Design review of a minibinder against Rpo4

The target was Rpo4, a subunit of the DNA-directed RNA polymerase of a Candidatus Aenigmatarchaeota archaeon. The site was a mostly helical surface with both hydrophobic and charged side chains. All structures and outcomes described here are model predictions rather than experimental findings.

Target sequence: MNVIKEELIPDVEAKEILEKIAKEKELKYEQKNALDLLKKFVTLDPEKAKKLLEELQTIVKLRDRQKVAIVNFLPQDTDELRVVLHKEYTSFSKEEIEKILEIVKKNL

Starting binder, 89 residues: DDDDDDDDASIRGRRLLLRFLRKAANNDPGASISVNDNGTYEFEFGGVKVILIFDKKGRLVRLEIYRTAPDASALYDLLLAYFRFLFSQ

Predicted starting complex, target first:
Amino acid sequence: MNVIKEELIPDVEAKEILEKIAKEKELKYEQKNALDLLKKFVTLDPEKAKKLLEELQTIVKLRDRQKVAIVNFLPQDTDELRVVLHKEYTSFSKEEIEKILEIVKKNL
Amino acid sequence: DDDDDDDDASIRGRRLLLRFLRKAANNDPGASISVNDNGTYEFEFGGVKVILIFDKKGRLVRLEIYRTAPDASALYDLLLAYFRFLFSQ
Repeated sequence: MNVIKEELIPDVEAKEILEKIAKEKELKYEQKNALDLLKKFVTLDPEKAKKLLEELQTIVKLRDRQKVAIVNFLPQDTDELRVVLHKEYTSFSKEEIEKILEIVKKNL
Repeated sequence: DDDDDDDDASIRGRRLLLRFLRKAANNDPGASISVNDNGTYEFEFGGVKVILIFDKKGRLVRLEIYRTAPDASALYDLLLAYFRFLFSQ
């Protein structure tokens, strides 16, 4: 079994990649549909999304998949963050939870 | 304690879900959002219509998704994936 490292990217980064390709050539039908879809759901400015992802790196317990989900869904209170973190929510301290929410809110 | 209500992700995730759908609808120039007298939410955007009914505790008791345009299959599938992510615990 050959599992090469999988890299997850936030929806905002996928949108930027497609926009960059579109500047160089006409997108294929599937790429155009994907970009149209991302435009509906990605509201966060790319510079803010990059800063958000950078600041989430300071929360050592967060896994890459959790950071991507936080950037995609932008949870703003403990109930919303619990939905995004699922069962792993209880592994975080109160201080870590509050810091994650502060990071999200200041980069909206 | 044994008397606690069962966790229901739709109760905890209601504000996140509604904000997420409102953002998507606001970014679509043909979109509509309505709330009727019984608290039913209807979103229409991108060739998809979403109907959400919550009970008095905020639990999602009914979710309906319709394609209203033939080219909306990717959006329809993505919305199903988002709902599954948000409500799976």

The binder initially met the target through two helices. Leu16 and Phe20 on the first, and Leu78, Tyr82, Phe85 and Leu86 on the second, helped cover target Phe41 and Phe73. Binder Arg15 formed salt bridges with target Asp77 and Asp79, and binder Arg19 with target Glu80. Each round made replacements in the best binder so far, called the parent, and was compared with it.

1. Lysine in place of Arg15 and Tyr82, with methionine in place of Asp71 and Leu78, ranked better and became the parent. Lys82 turned a hydrogen bond with target Asp11 into a salt bridge, keeping contact with target Phe73 but leaving Phe41. Lys15 bridged only to target Asp77, Met78 lost target Leu37, and Met71 grazed target Tyr29. The new charge pair may have outweighed the losses, but no replacement was isolated.

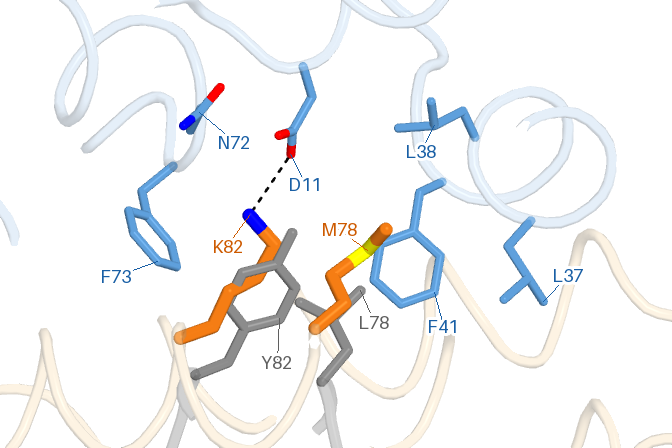
Lysine in place of Tyr82 and methionine in place of Leu78 near target Asp11, Phe41 and Phe73, with old side chains gray, new ones orange and target residues blue. In every panel, a dashed line is a polar contact in that particular model; the text follows the consensus of the predictions, so the two can differ.

2. Phenylalanine in place of Met78 strengthened the modelled interaction and was kept. Methionine had reached only target Phe41, whereas the ring also met Leu37 and Asp11. A broad, rigid side chain probably filled this space more completely. Elsewhere, binder Lys23 reached target Phe41, and binder Gln89 gained a hydrogen bond to target His86.

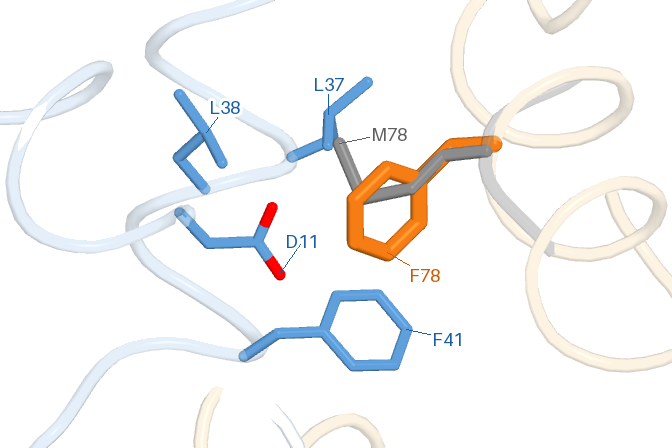
Phenylalanine in place of Met78, beside target Asp11, Leu37 and Phe41.

3. With leucine in place of Phe45 and Gly46, proline in place of Leu60 and isoleucine in place of Leu86, the design ranked better and became the parent. Leu46 gave its loop a side chain against target Leu37 and Lys40, while Leu45 drew back from target Phe41. Ile86 kept target Phe73 and Val83, and Pro60 had no stable partner. Added burial at position 46 was a plausible cause, though not tested separately.

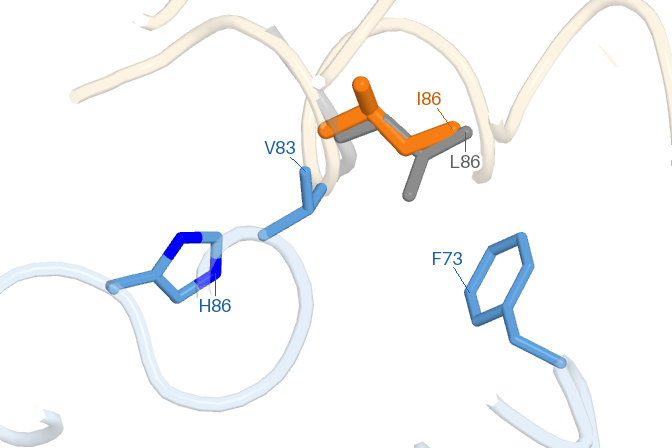
Isoleucine in place of Leu86, near target Phe73, Val83 and His86.

4. Tyrosine in place of Met71 ranked worse. Methionine had rested against target Asn33, while tyrosine formed a hydrogen bond to it through the binder backbone. Binder Leu21, Ala24 and Asn27 lost contacts around target Lys40 and Phe41, suggesting that the bulkier residue disturbed the seating of the first helix.

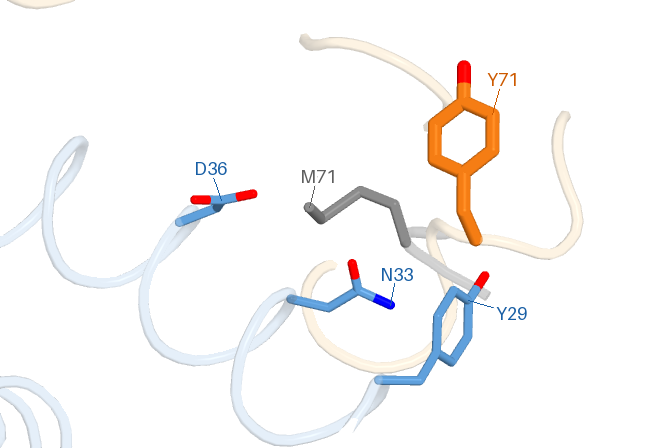
Tyrosine in place of Met71, near target Tyr29, Asn33 and Asp36.

5. Histidine in place of Arg19, isoleucine in place of Leu75 and Leu79, and tryptophan in place of Phe85 weakened the modelled interaction. The shorter His19 held target Glu80 by a hydrogen bond, giving up the salt bridge and the bonds to the target backbone at Phe73 and Leu74. Both isoleucines only brushed the target. Trp85 reached target Arg65 but lost Val84. Any of these changes could have contributed.

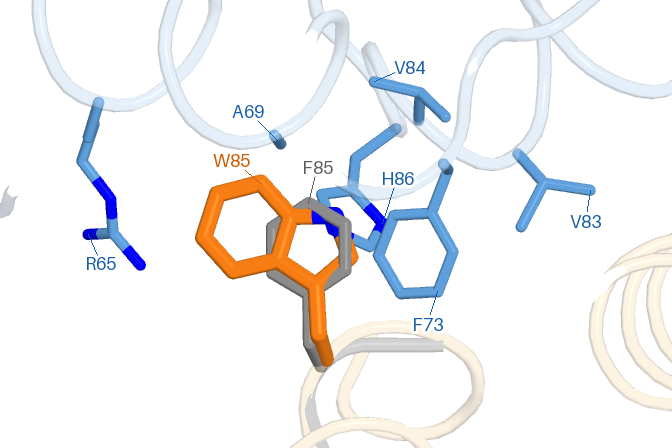
Tryptophan in place of Phe85, among target Arg65, Ala69, Phe73 and His86.

6. This round put tyrosine in place of Arg12, alanine in place of Pro70, isoleucine in place of Leu79 and asparagine in place of Gln89, and it ranked far worse. Tyr12 removed a like-charge pairing with target Arg82, but Ala70 nearly lost target Tyr29. Binder Leu46 and Met71 also lost target Leu37 and Asn33, respectively. These modest shifts did not explain so large a drop.

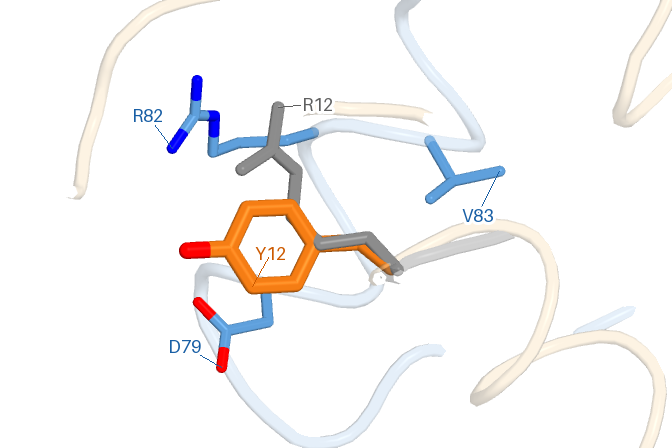
Tyrosine in place of Arg12, beside target Asp79 and Arg82.

7. Isoleucine in place of Phe20 left the ranking about the same, and the parent stayed. Isoleucine still touched target Phe41 and Phe73, although binder Phe78 lost target Asp11. Hydrophobic bulk apparently sufficed at position 20 without an aromatic ring.

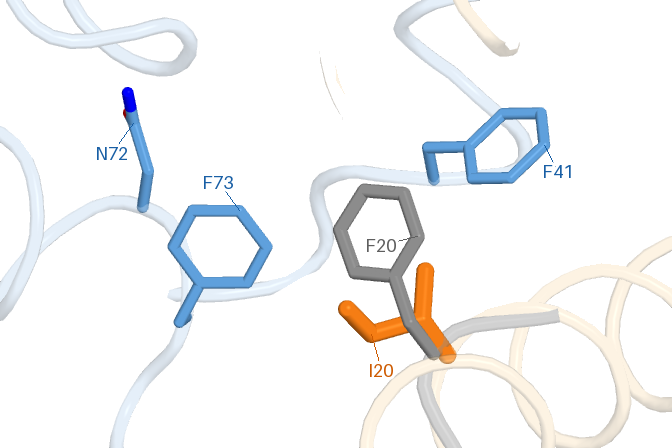
Isoleucine in place of Phe20, next to target Phe41 and Phe73.

8. Leucine in place of Asp6, alanine in place of Gly13 and Leu80, and isoleucine in place of Phe78 ranked far worse. The binder could not be placed reliably, so its new contacts were unknown. Of the replaced residues, only Phe78 had made substantial target contact. Loss of its ring was a reasonable suspect, though the other replacements might have disturbed the fold.

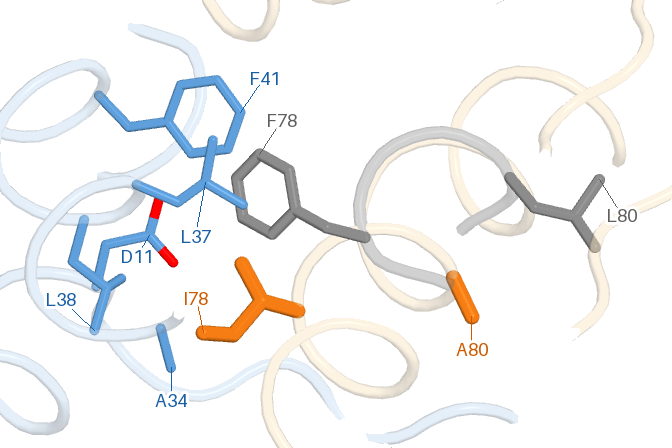
Isoleucine in place of Phe78 and alanine in place of Leu80, with target Asp11, Leu37 and Phe41.

9. With arginine in place of Lys15, phenylalanine in place of Leu16, glycine in place of Leu46 and leucine in place of Phe78, the modelled interaction became much weaker. No dependable arrangement emerged. Three replacements restored starting residues and may have undone earlier gains. The only new residue, Phe16, may have crowded the space by target Phe73, Glu80 and Val83.

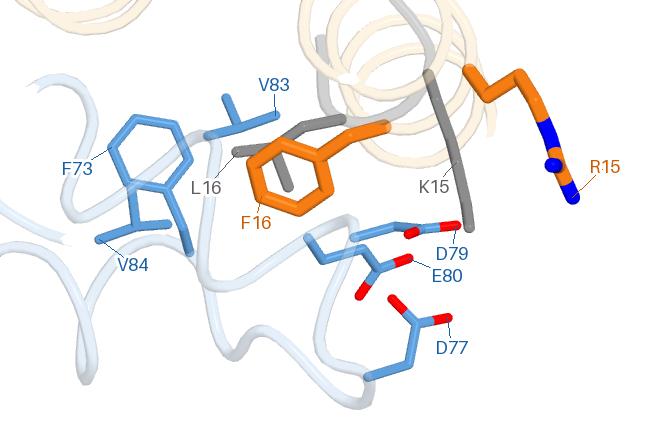
Phenylalanine in place of Leu16 and arginine in place of Lys15, near target Phe73, Asp77 and Glu80.

10. Glutamate in place of Leu16 ranked far worse. This replacement alone left the binder's position uncertain. Leucine had lain against target Phe73, Val83 and Glu80, so glutamate would probably bury a charge among nonpolar groups and next to another acid.

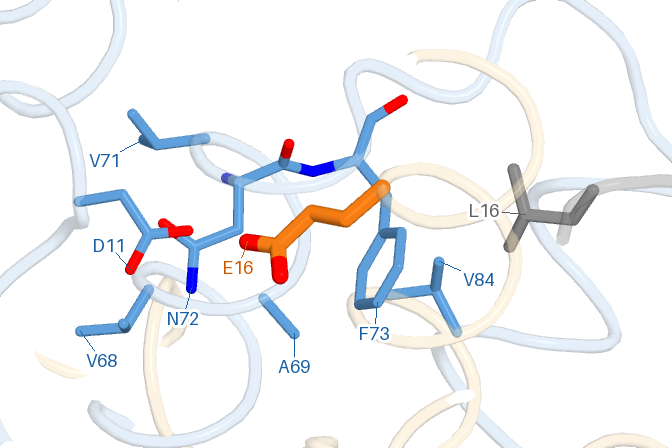
Glutamate in place of Leu16, overlaid on the parent's pose, with target Ala69, Phe73 and Val84.

11. Isoleucine in place of Leu21, serine in place of Ala24, phenylalanine in place of Leu45 and methionine in place of Phe85 gave a weaker modelled interaction. Met85 retained target Phe73 but lost Ala69, Val84 and His86. Ile21 left target Phe41, and binder Lys15 lost its salt bridges. The closer contact of Phe45 with target Lys40 and Phe41 apparently did not compensate.

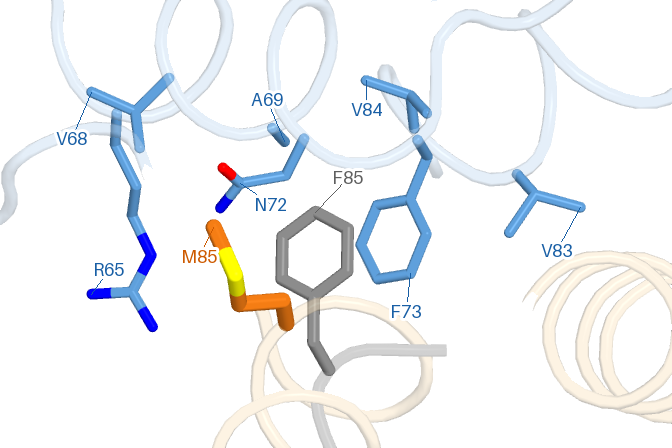
Methionine in place of Phe85, near target Ala69, Phe73 and Val84.

12. A variant with tyrosine in place of Asp28, leucine in place of Pro70, glutamate in place of Phe85 and threonine in place of Gln89 ranked far worse. Tyr28 and Leu70 kept the existing contacts, while Thr89 had no stable partner. Glu85 retained target Phe73 and a backbone hydrogen bond to target His86, but lost Ala69 and Val84. A carboxylate probably suited that largely nonpolar patch poorly, although it was not tested alone.

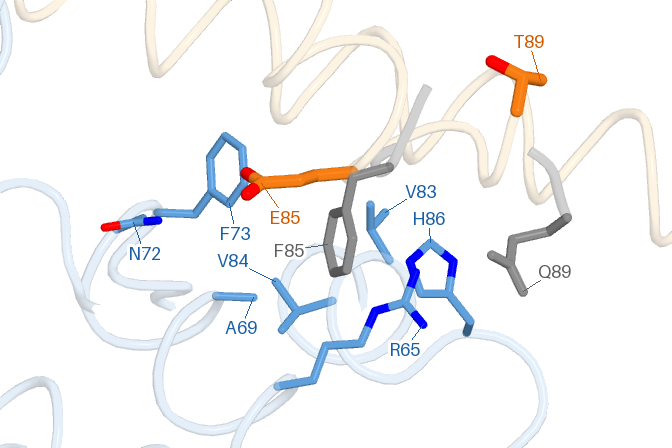
Glutamate in place of Phe85 and threonine in place of Gln89, near target Ala69, Phe73 and His86.

13. Leucine in place of Gly13, alanine in place of Lys23, histidine in place of Phe78 and aspartate in place of Phe85 greatly weakened the modelled interaction. The complex was too uncertain to read contacts from. The two phenylalanines had covered target Leu37, Phe41, Ala69, Phe73 and Val84 between them, so making both polar plausibly removed much hydrophobic burial.

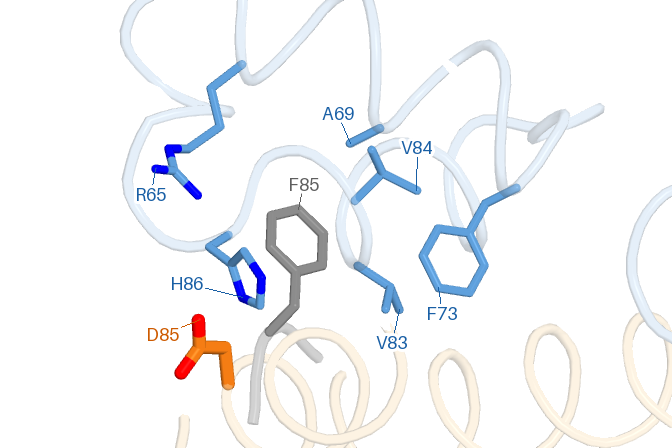
Aspartate in place of Phe85, among target Ala69, Phe73, Val84 and His86.

14. Lysine in place of Ser10, isoleucine in place of Phe20 and Ser73, and phenylalanine in place of binder Tyr41 ranked about level with the parent, which was retained. Ile20 again met target Phe41 and Phe73. The other three positions had no lasting target contact before or after, consistent with the neutral result.

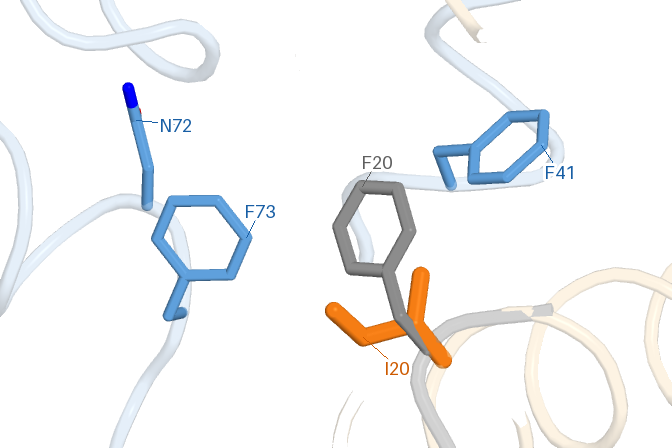
Isoleucine in place of Phe20, with target Phe41, Asn72 and Phe73.

15. Glutamate in place of Arg19, isoleucine in place of Leu46, aspartate in place of Phe78 and serine in place of Gln89 ranked far worse. No reliable binding geometry was found. Judging from the parent, Glu19 would face target Glu80 with a like charge, and Asp78 would put an acid beside target Asp11 while uncovering Leu37 and Phe41. Either could have been costly.

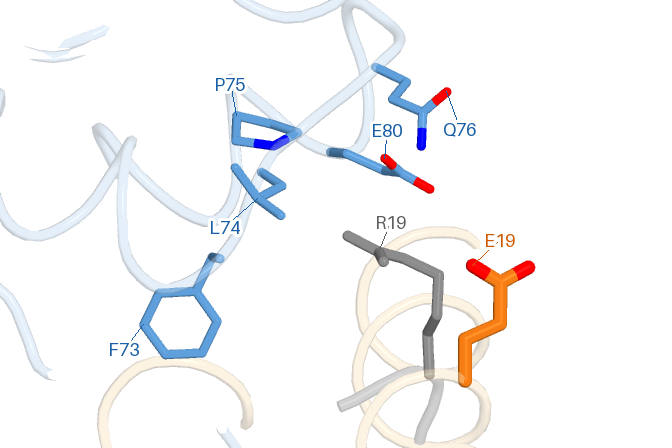
Glutamate in place of Arg19, near target Leu74, Gln76 and Glu80.

16. With glutamine in place of Arg67, the modelled interaction grew stronger, and this variant became the parent. Neither residue made stable target contact from this loop. However, binder Phe43 now met target Phe41, and binder Leu45 settled against target Lys40 and Phe41. The effect may have been an indirect adjustment of their strand, but the contacts did not show how it arose.

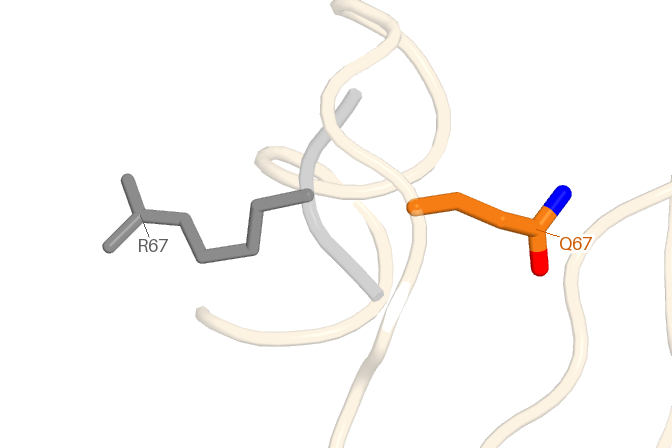
Glutamine in place of Arg67, with the earlier binder overlaid on the new pose and no target residue near enough to draw.

17. Lysine in place of Asp28 ranked worse. Both side chains lay against target Lys40, but the neighbouring binder Asn27 no longer rested against that residue. Setting one positive charge beside another was the likely penalty.

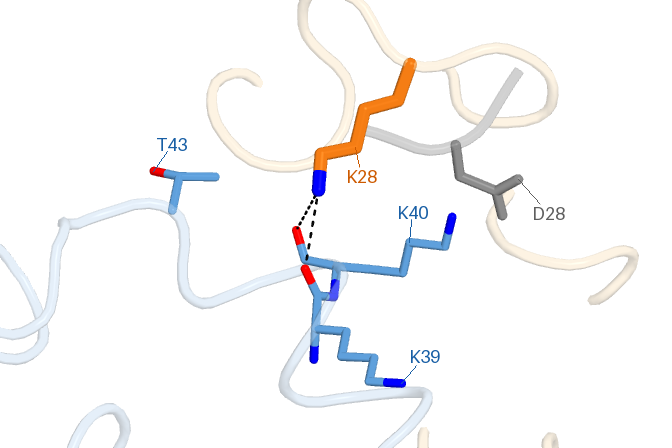
Lysine in place of Asp28, beside target Lys39, Lys40 and Thr43.

18. Arginine in place of Leu16, tyrosine in place of Lys23 and Gln89, and aspartate in place of Lys82 made the modelled interaction much weaker. The binder's placement was unresolved. Arg16 would bring a charge against target Phe73 and Val83, while Asp82 would exchange the salt bridge with target Asp11 for likely repulsion. Their effects could not be separated from each other or from the tyrosines.

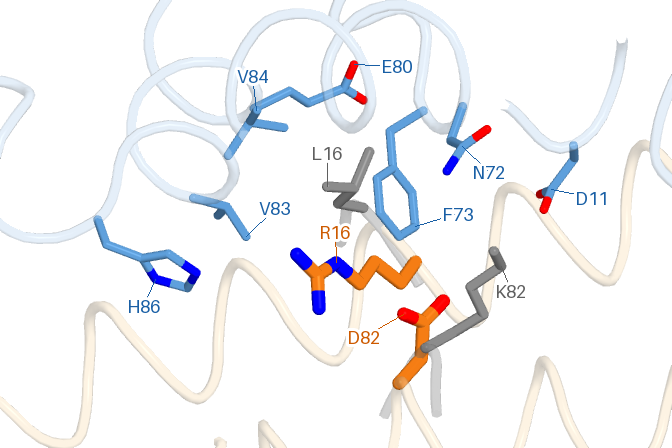
Arginine in place of Leu16 and aspartate in place of Lys82, overlaid on the parent's pose, with target Asp11, Phe73 and Glu80.

19. Lysine in place of Leu16 and Arg19, together with valine in place of Ala24 and Leu45, ranked far worse. Again there was no trustworthy complex. The result fitted the other rounds with a charge at position 16. Lys19 would also offer fewer hydrogen bonds than arginine, and the branched valines may have fitted poorly around target Phe41.

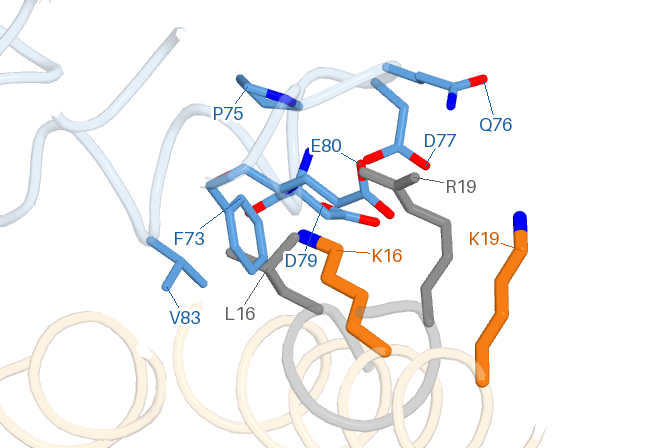
Lysine in place of Leu16 and Arg19, near target Phe73, Gln76, Glu80 and Val83.

The best design came from round 16 and carried the replacements of rounds 1, 2 and 3, with phenylalanine superseding methionine at position 78. It ranked far better than the start, and its interface was predicted with confidence.

Final binder: DDDDDDDDASIRGRKLLLRFLRKAANNDPGASISVNDNGTYEFELLGVKVILIFDKKGRPVRLEIYQTAPMASALYDFLLAKFRFIFSQ

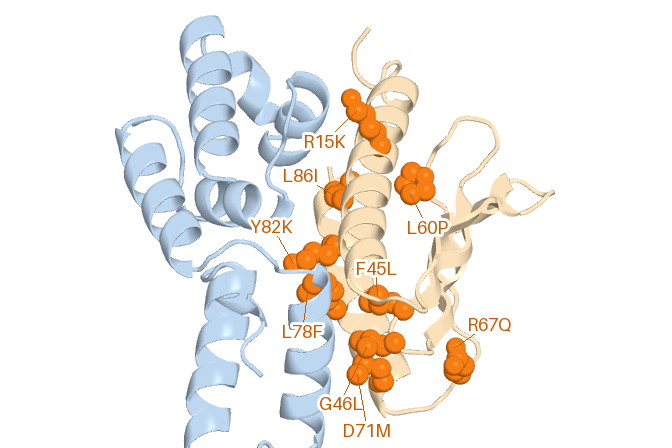
The whole final complex, with the target pale blue, the binder pale orange and side chains that differ from the start as orange spheres.

The predictions favored hydrophobic cover over target Phe41 and Phe73. Single replacements gave the clearest support to phenylalanine at binder position 78, spanning target Asp11, Leu37 and Phe41, and to leucine at 16, against target Phe73 and Val83. Position 20 accepted either phenylalanine or isoleucine. Methionine did better than tyrosine at 71, and glutamine better than arginine at 67, away from the interface.

Evidence from combined replacements was less direct. It favored phenylalanine at binder position 85 for the patch around target Ala69 and Val84, and leucine at 46 against target Leu37 and Lys40. It also favored positive residues facing the target's acids: lysine at 82 for Asp11, and arginine at 19 for Glu80 and the nearby target backbone.

The predictions disfavored glutamate at binder position 16 and lysine at 28, beside target Lys40. With less certainty, they also argued against positive charge at 16, acids at 19 or 82, and smaller or polar side chains at 78 and 85.